Substitutions in a nanobody directed at QueD

The target was the 6-carboxytetrahydropterin synthase QueD from Ignisphaera aggregans: MRYRVGVREYFSAAHRIENHQGPCRNLHGHTYIVDVEVESNSLSEMNMVIDIILLKKIARDAIEVLDHTYLNEVFRDKNVTSELIATYILERICTSLKALGITFLGIKVRIYESPTSWIEVEYP

The starting binder was a nanobody (VHH) of 125 residues: EVQLLESGGGLVQPGGSLRLSCAASGRTPSIFKMGWFRQAPGKGREFVATIWWVGGITYYGDSVKGRFTISRDNSKNTAYLQMNSLRAEDTAVYYCAAASNPKIRLYRPDSYDYWGQGTQVTVSS

A model of the two together, with the target as the first chain:
Amino acid sequence: MRYRVGVREYFSAAHRIENHQGPCRNLHGHTYIVDVEVESNSLSEMNMVIDIILLKKIARDAIEVLDHTYLNEVFRDKNVTSELIATYILERICTSLKALGITFLGIKVRIYESPTSWIEVEYP
Amino acid sequence: EVQLLESGGGLVQPGGSLRLSCAASGRTPSIFKMGWFRQAPGKGREFVATIWWVGGITYYGDSVKGRFTISRDNSKNTAYLQMNSLRAEDTAVYYCAAASNPKIRLYRPDSYDYWGQGTQVTVSS
């Protein structure tokens, strides 16, 4: 048996376009929709992969540091892309799951660039 | 308690290379990032480099960019700092640092939870 449990979260953040010729503080606000999925081949004693309320909190906490922020300051010296953002969120979720002693086969993070396009990162 | 064990320091001539290693051991919480700071006599700790543990994203201090390379081997819980084109100004005690706390500011010592005892790097003719 292979089980997957997922939650959807969102955050809003701003970034400045690198190399833009306009005003030096030309900020762009963006709402990011983020799907988080945890995979396992086993269930807890409560017959869950992980409690969905707990997963939602872990996902929310992982994203919270990005919410209402200027992403160029969060990711200094990097070209800020959906791939970089998704990787950061996955790093945070992985750290949280391990700190809580929760075992898993995999984690996926999908970030939507538009209603019809997305970037996804998976660990391992 | 996480323990960080550094190795690879020493004396080298200008233009030479050294490779530092930092192995994490003990009762380890999940590592978010690992990196190096350095401290020259009479100065504060200067950010050198850091790496995100899972995704391998790297950051470098301006003074070492292009000359130093940070990497990690997750299976050995070890980070590496390859230092090339060494200069007299690189002479310092190099401290390995690690964090399980996801603080964002990578260049500040207070965003790291665990520290090694330091290894001396001396660049002199």

The site on the target was mostly helical, taking in Val65, Val74, Phe75 and a stretch from Leu84 to Lys98, together with Arg76 and Asp77 in a loop and Tyr123 on a strand. All structures and outcomes here were computed, and none was measured at the bench. Residues were numbered sequentially along each chain, without an antibody numbering scheme. Each variant was compared with the parent sequence, meaning the best design up to that point. The starting binder had no reliably modelled position on the target.

The first variant had valine in place of Ile57, in the binder's CDR2 loop. It did not appreciably change predicted binding. Valine is one carbon shorter than isoleucine and keeps its branched, nonpolar character. Val57 only grazed the target's Leu84 and Thr87, which may be why so small a change mattered little. The parent sequence kept Ile57.

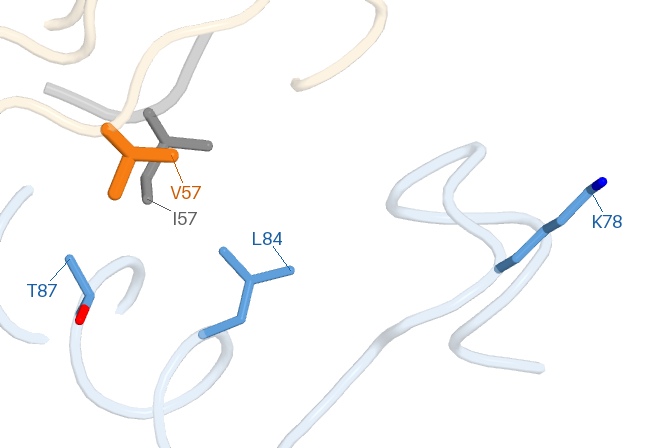
Valine in place of Ile57 near target Lys78, Leu84 and Thr87, with the old side chain gray, the new one orange and the target's residues blue. Only one of the repeated predictions is pictured each time, with dashes for its possible hydrogen bonds; a bond that most other predictions lack is treated as absent in the text.

A variant with asparagine in place of Ser30 in CDR1, plus methionine in place of Gly56 and proline in place of Tyr59 in CDR2, was predicted to bind worse than the parent sequence. Neither binder settled convincingly on the target, so no contacts explained the loss. Replacing a glycine and introducing a proline both restrict the backbone, but no single substitution could be blamed.

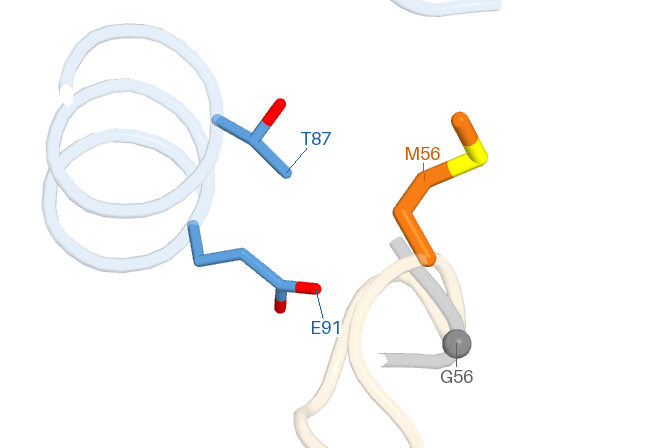
Methionine in place of Gly56, with target Thr87 and Glu91.

Where histidine was put in place of Trp52 and arginine in place of Val54, both in CDR2, predicted affinity slipped. The pair exchanged two hydrophobic side chains for more polar ones, which are generally costlier to bury. That was only a possible cause, because the binding geometry remained uncertain.

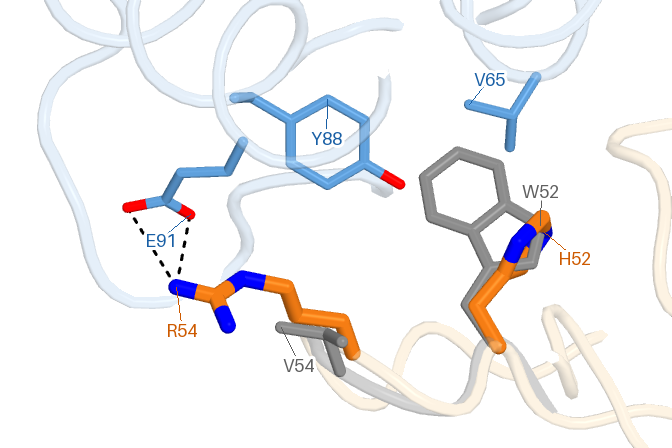
Histidine in place of Trp52 and arginine in place of Val54, with the old binder laid onto the new pose near target Val65, Tyr88 and Glu91.

Aspartate in place of Ser30 in CDR1, combined with asparagine in place of Trp52 in CDR2, was unfavorable in the prediction. The variant added a negative charge and gave up a large aromatic ring. It yielded no dependable contacts, and the two effects could not be separated.

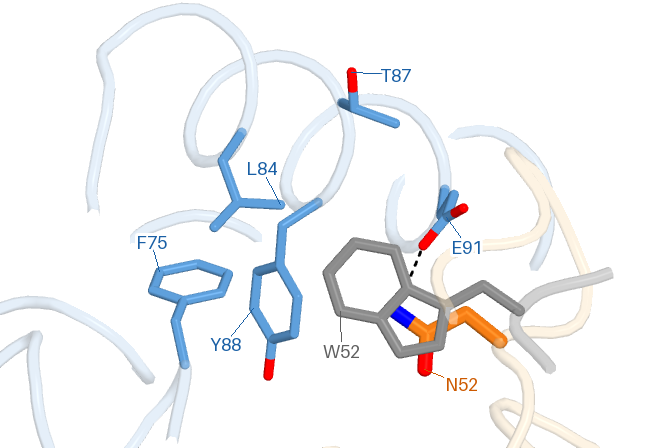
Asparagine in place of Trp52, with target Phe75, Leu84, Thr87, Tyr88 and Glu91.

For the variant with methionine in place of Phe32, in CDR1, the modelled interface was worse. A flexible, unbranched chain replaced a rigid ring while keeping the position hydrophobic. Hydrophobicity alone was apparently not enough here, although no trustworthy structure showed why.

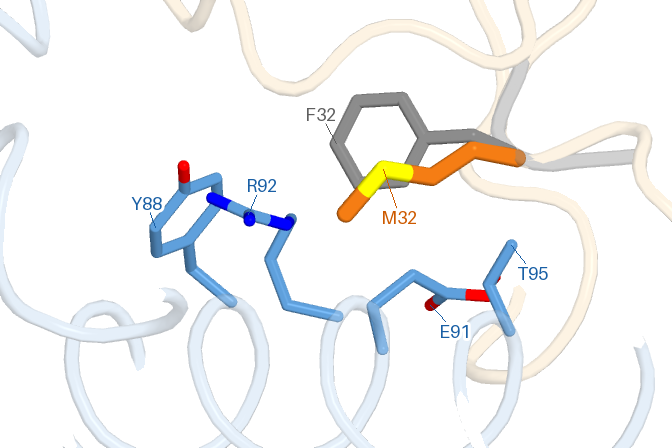
Methionine in place of Phe32, with target Tyr88, Glu91, Arg92 and Thr95.

The next variant had arginine in place of Ser30 in CDR1, with leucine in place of Gly55 and glutamate in place of Thr58 in CDR2. It hurt predicted binding. Two charges and a bulky hydrophobic group arrived together, and the binder's placement was too uncertain to say which of them mattered.

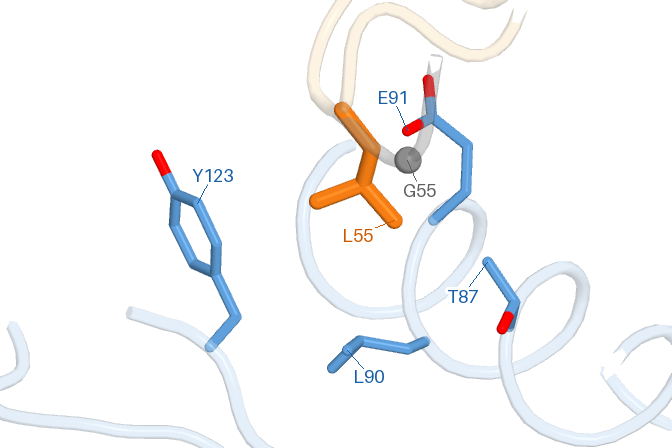
Leucine in place of Gly55, with target Thr87, Leu90, Glu91 and Tyr123.

Asparagine in place of Tyr107, in CDR3, was computed to be roughly equivalent to the parent sequence. A small amide stood in for the aromatic ring, but neither version docked with confidence, so the tie said little about what this position could contribute. Tyr107 stayed.

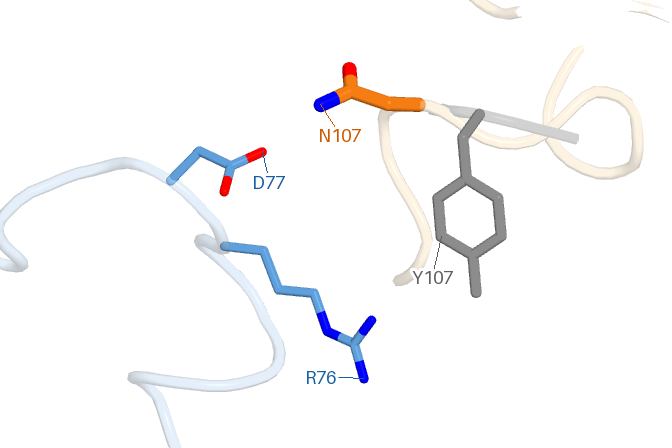
Asparagine in place of Tyr107, with target Arg76 and Asp77.

With valine in place of Trp52, in CDR2, expected affinity fell. There were again no reliable contacts to compare, but this substitution was made alone and kept the position nonpolar. Taken with the histidine and asparagine variants, it suggested that the size or shape of the tryptophan ring was useful.

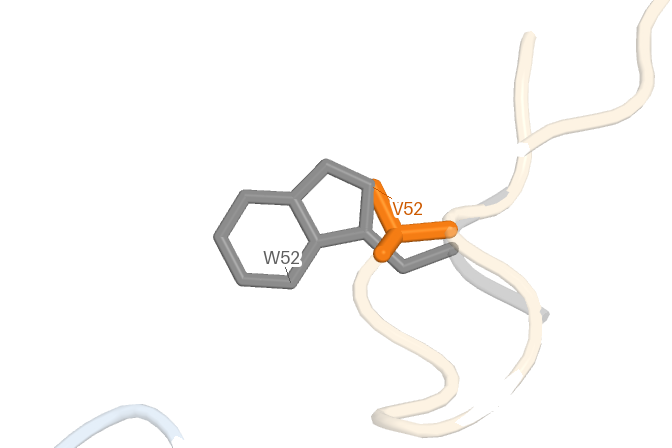
Valine in place of Trp52, with the old binder laid onto the new pose and no target residue close enough to be drawn.

Tyrosine in place of Phe32 in CDR1, together with leucine in place of Tyr107 in CDR3, was predicted to be unfavorable. One position gained a hydroxyl, while the other lost both its hydroxyl and its ring. No well-defined complex emerged to account for the result.

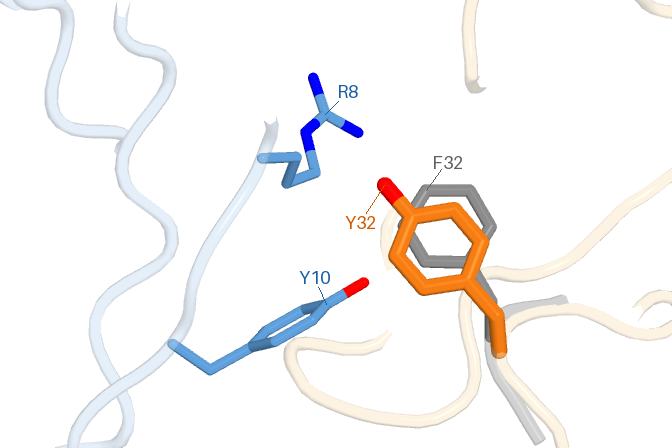
Tyrosine in place of Phe32, with the old binder laid onto the new pose near target Arg8 and Tyr10.

For the variant with glutamate in place of Ser30 in CDR1 and phenylalanine in place of Tyr107 in CDR3, modelled binding was weaker. The structure was too uncertain to supply a reason. Asparagine, aspartate, arginine and glutamate at position 30 had each appeared in a poorer variant, though always alongside other substitutions.

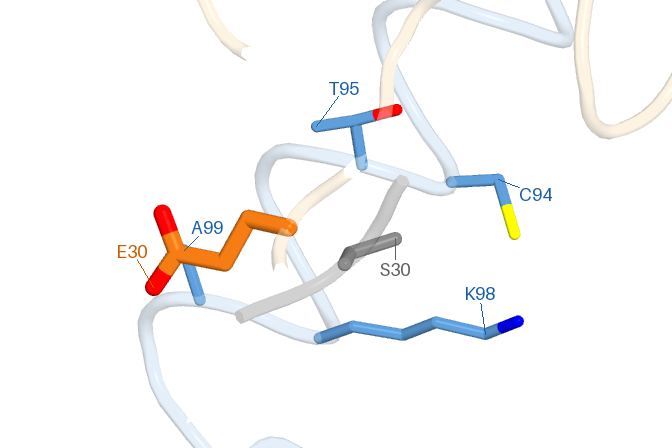
Glutamate in place of Ser30, with target Cys94, Thr95, Lys98 and Ala99.

Another variant had leucine in place of Phe32, isoleucine in place of Val54 and leucine in place of Ile104, one substitution in each CDR. It lowered predicted binding. All three positions stayed hydrophobic and changed only in size or shape. With no credible docking, the loss could not be traced to any one of them.

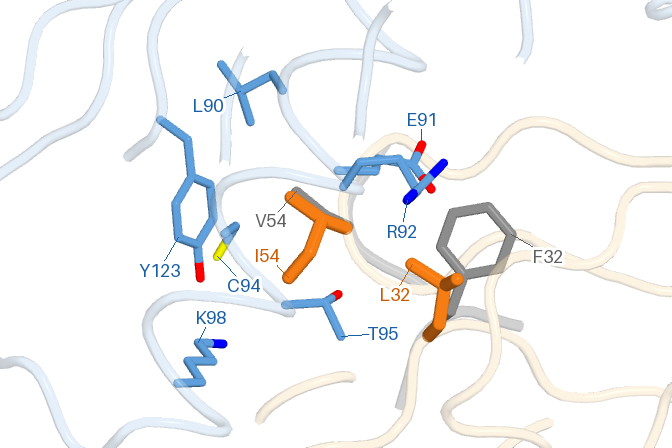
Isoleucine in place of Val54 and leucine in place of Phe32, with target Leu90, Glu91, Arg92, Cys94, Thr95, Lys98 and Tyr123.

Tyrosine in place of Phe32, this time alone, was computed to be worse than the parent sequence, which was still the starting binder. The only difference was a hydroxyl on the CDR1 ring. Its added length or polarity may have been unwelcome, but there were no firm contacts to confirm this.

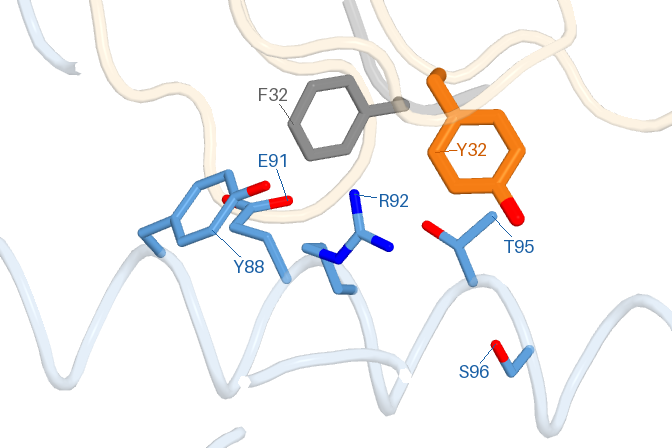
Tyrosine in place of Phe32, with target Tyr88, Glu91, Arg92, Thr95 and Ser96.

Where valine was put in place of Gly55 in CDR2, and serine in place of both Arg105 and Arg108 in CDR3, predicted affinity climbed. The binder now took up a defined position. Val55 lay against the target's Leu90, Glu91 and Tyr123, and its backbone formed a hydrogen bond to Glu91. Ser105 rested on the target's Arg76, which Ser108 just brushed.

Valine plausibly supplied nonpolar surface that glycine lacked, although the larger leucine at this position had been part of a poorer variant. Removing two arginines may also have relieved repulsion from the positively charged Arg76. The credit belonged to the three substitutions jointly, and this variant became the parent sequence.

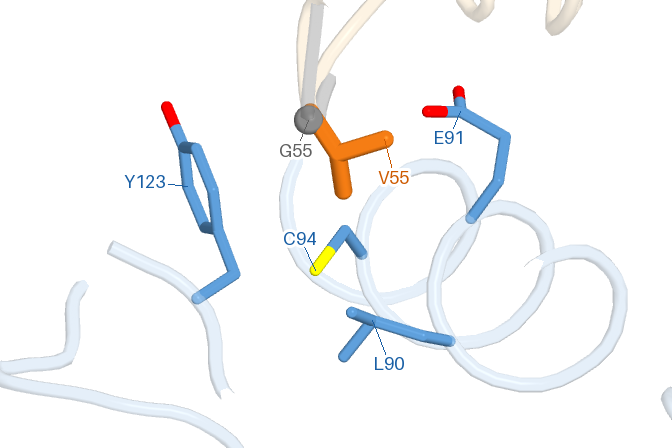
Valine in place of Gly55, with the old binder laid onto the new pose near target Leu90, Glu91, Cys94 and Tyr123.

Asparagine in place of Phe32 in CDR1, with threonine in place of Pro102 and methionine in place of Ser105 in CDR3, was strongly unfavorable in the prediction. In the parent sequence, Phe32 had packed against the target's Glu91, Arg92 and Thr95, Pro102 against Val65, and Ser105 against Arg76. The variant no longer had a reliable placement. Lost nonpolar packing, a looser loop without proline, or crowding at position 105 could each have contributed.

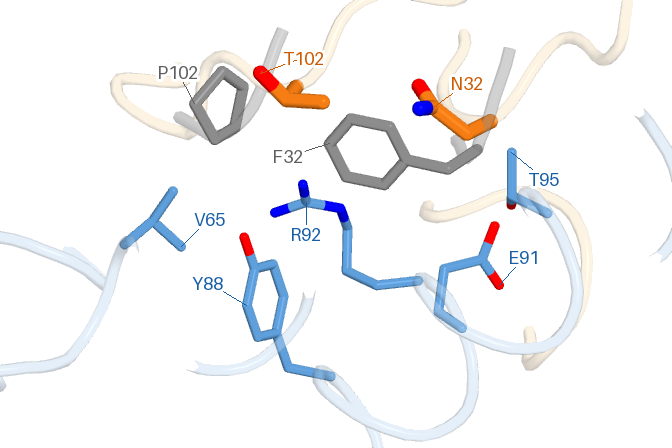
Asparagine in place of Phe32 and threonine in place of Pro102, with target Val65, Tyr88, Glu91, Arg92 and Thr95.

For the variant with histidine in place of Phe32 in CDR1, tyrosine in place of Trp52 in CDR2 and glycine in place of Ile104 in CDR3, modelled binding was far worse. Besides the contacts of Phe32, the parent sequence had Trp52 on the target's Thr87, Tyr88 and Glu91, and Ile104 on Val74, Phe75 and Tyr88. The defined complex was lost here too. Reducing nonpolar surface in all three loops at once was a likely cause, though the individual shares were unknown.

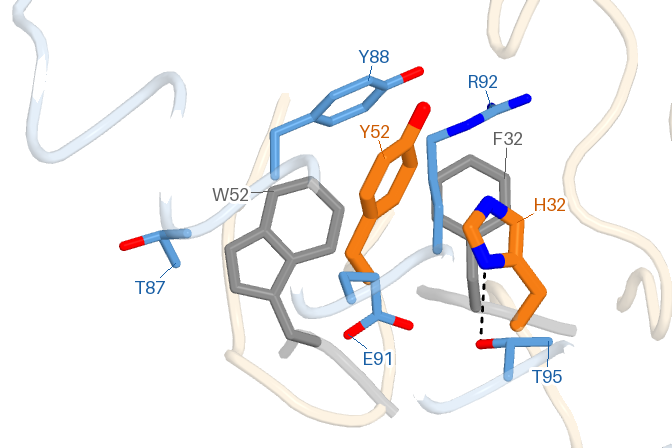
Histidine in place of Phe32 and tyrosine in place of Trp52, with target Thr87, Tyr88, Glu91, Arg92 and Thr95.

The next variant had leucine in place of Phe32 as its only substitution. It helped predicted binding. Leu32 kept the packing on the target's Arg92 and Thr95 but lost the contact with Glu91. Elsewhere, the binder's Val54 gained packing on target Lys98, and the backbone of its Pro102 gained a hydrogen bond to target Tyr88.

A compact, branched side chain may have let the other loops seat more closely. The earlier results with methionine and tyrosine, obtained on the starting sequence, were compatible with a need for a particular shape. Leucine itself had appeared in a poorer triple variant of that sequence, so its value may have depended on the surrounding residues. Leu32 was carried into the parent sequence.

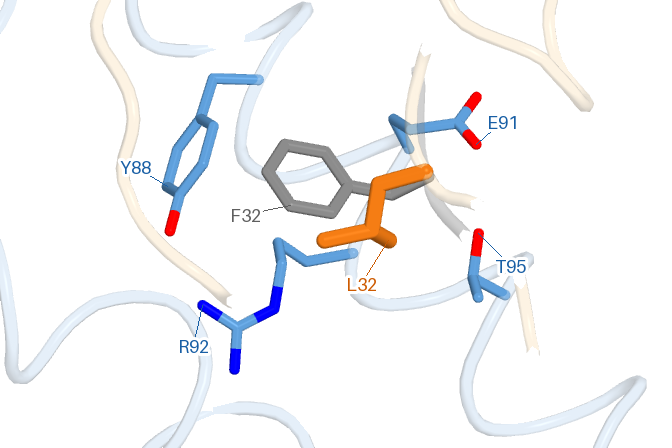
Leucine in place of Phe32, with target Tyr88, Glu91, Arg92 and Thr95.

Serine in place of Pro29 in CDR1, with alanine in place of Ile104 in CDR3, was computed to be far better than the parent sequence. Pro29 had made no consistent contact, and Ser29 only skimmed the target's Thr95. Ile104 had touched target Leu66, Val74, Phe75 and Tyr88, whereas Ala104 retained just the two aromatic partners.

The contacts alone did not explain so large a gain. Alanine may have fitted closer to the rings while keeping a methyl group that glycine lacks, or losing the proline may have relaxed CDR1. Neither substitution was tested separately, and both were kept.

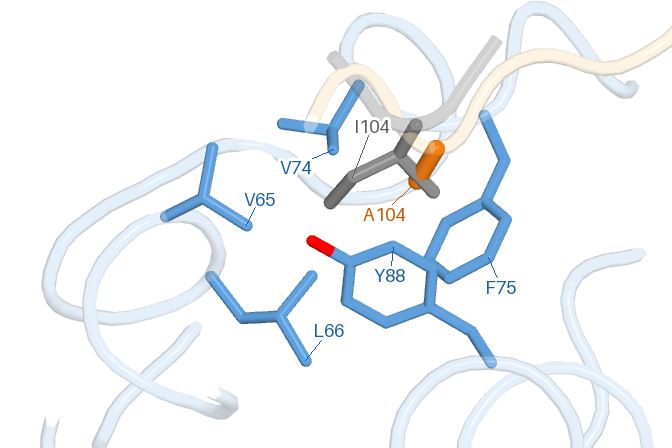
Alanine in place of Ile104, with target Val65, Leu66, Val74, Phe75 and Tyr88.

That variant was the best overall, with a confidently modelled interface and far better predicted binding than the starting nanobody. It carried Ser29, Leu32, Val55, Ala104, Ser105 and Ser108: EVQLLESGGGLVQPGGSLRLSCAASGRTSSILKMGWFRQAPGKGREFVATIWWVVGITYYGDSVKGRFTISRDNSKNTAYLQMNSLRAEDTAVYYCAAASNPKASLYSPDSYDYWGQGTQVTVSS

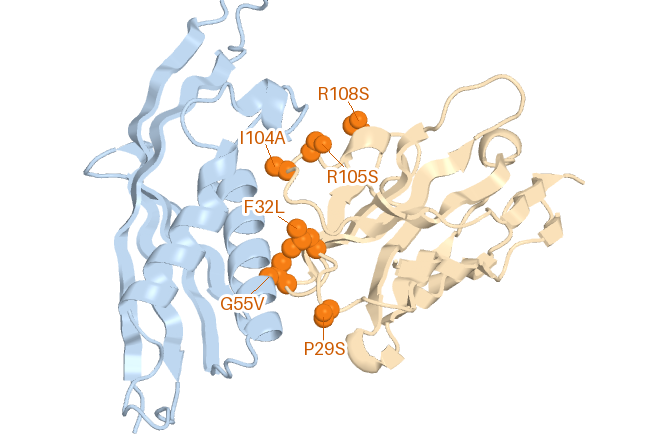
The whole final complex, with the target pale blue, the binder pale orange and the side chains that differ from the start as orange spheres.

Along the target's helix around Glu91, the predictions favored hydrophobic binder residues of particular sizes. Leu32 packed on Arg92, Thr95 and, in the final model, Glu91 again, while the large ring of Trp52 covered Tyr88 and Glu91. Val54 and Val55 both lay against Glu91, Cys94 and Tyr123, with Val54 also reaching Lys98 and Val55 reaching Leu90. Both made backbone hydrogen bonds to Glu91, providing polar partners for that acidic residue. At the edge, the binder's Ile57 met Thr87 and its Tyr59 met Leu84.

In CDR3, the predictions favored small side chains and backbone hydrogen bonding. Pro102 bonded through its backbone to the target's Tyr88, and Ala104 sat against Phe75 and Tyr88. Ser105 packed on Phe75 and Arg76 and made a backbone-to-backbone hydrogen bond with Val74. Tyr107 both packed on and hydrogen bonded to the target's Asp77.

The clearest things to avoid, judging by single substitutions in the starting sequence, were methionine or tyrosine at binder position 32 and valine in place of Trp52. Combined substitutions argued more tentatively against polar residues at 32 and 54, other replacements of Trp52, glycine at 104, and arginines at 105 and 108 near the target's Arg76. Overall, the predictions favored leucine, tryptophan and valines along the helix, with small, uncharged CDR3 side chains beside Phe75 and Arg76.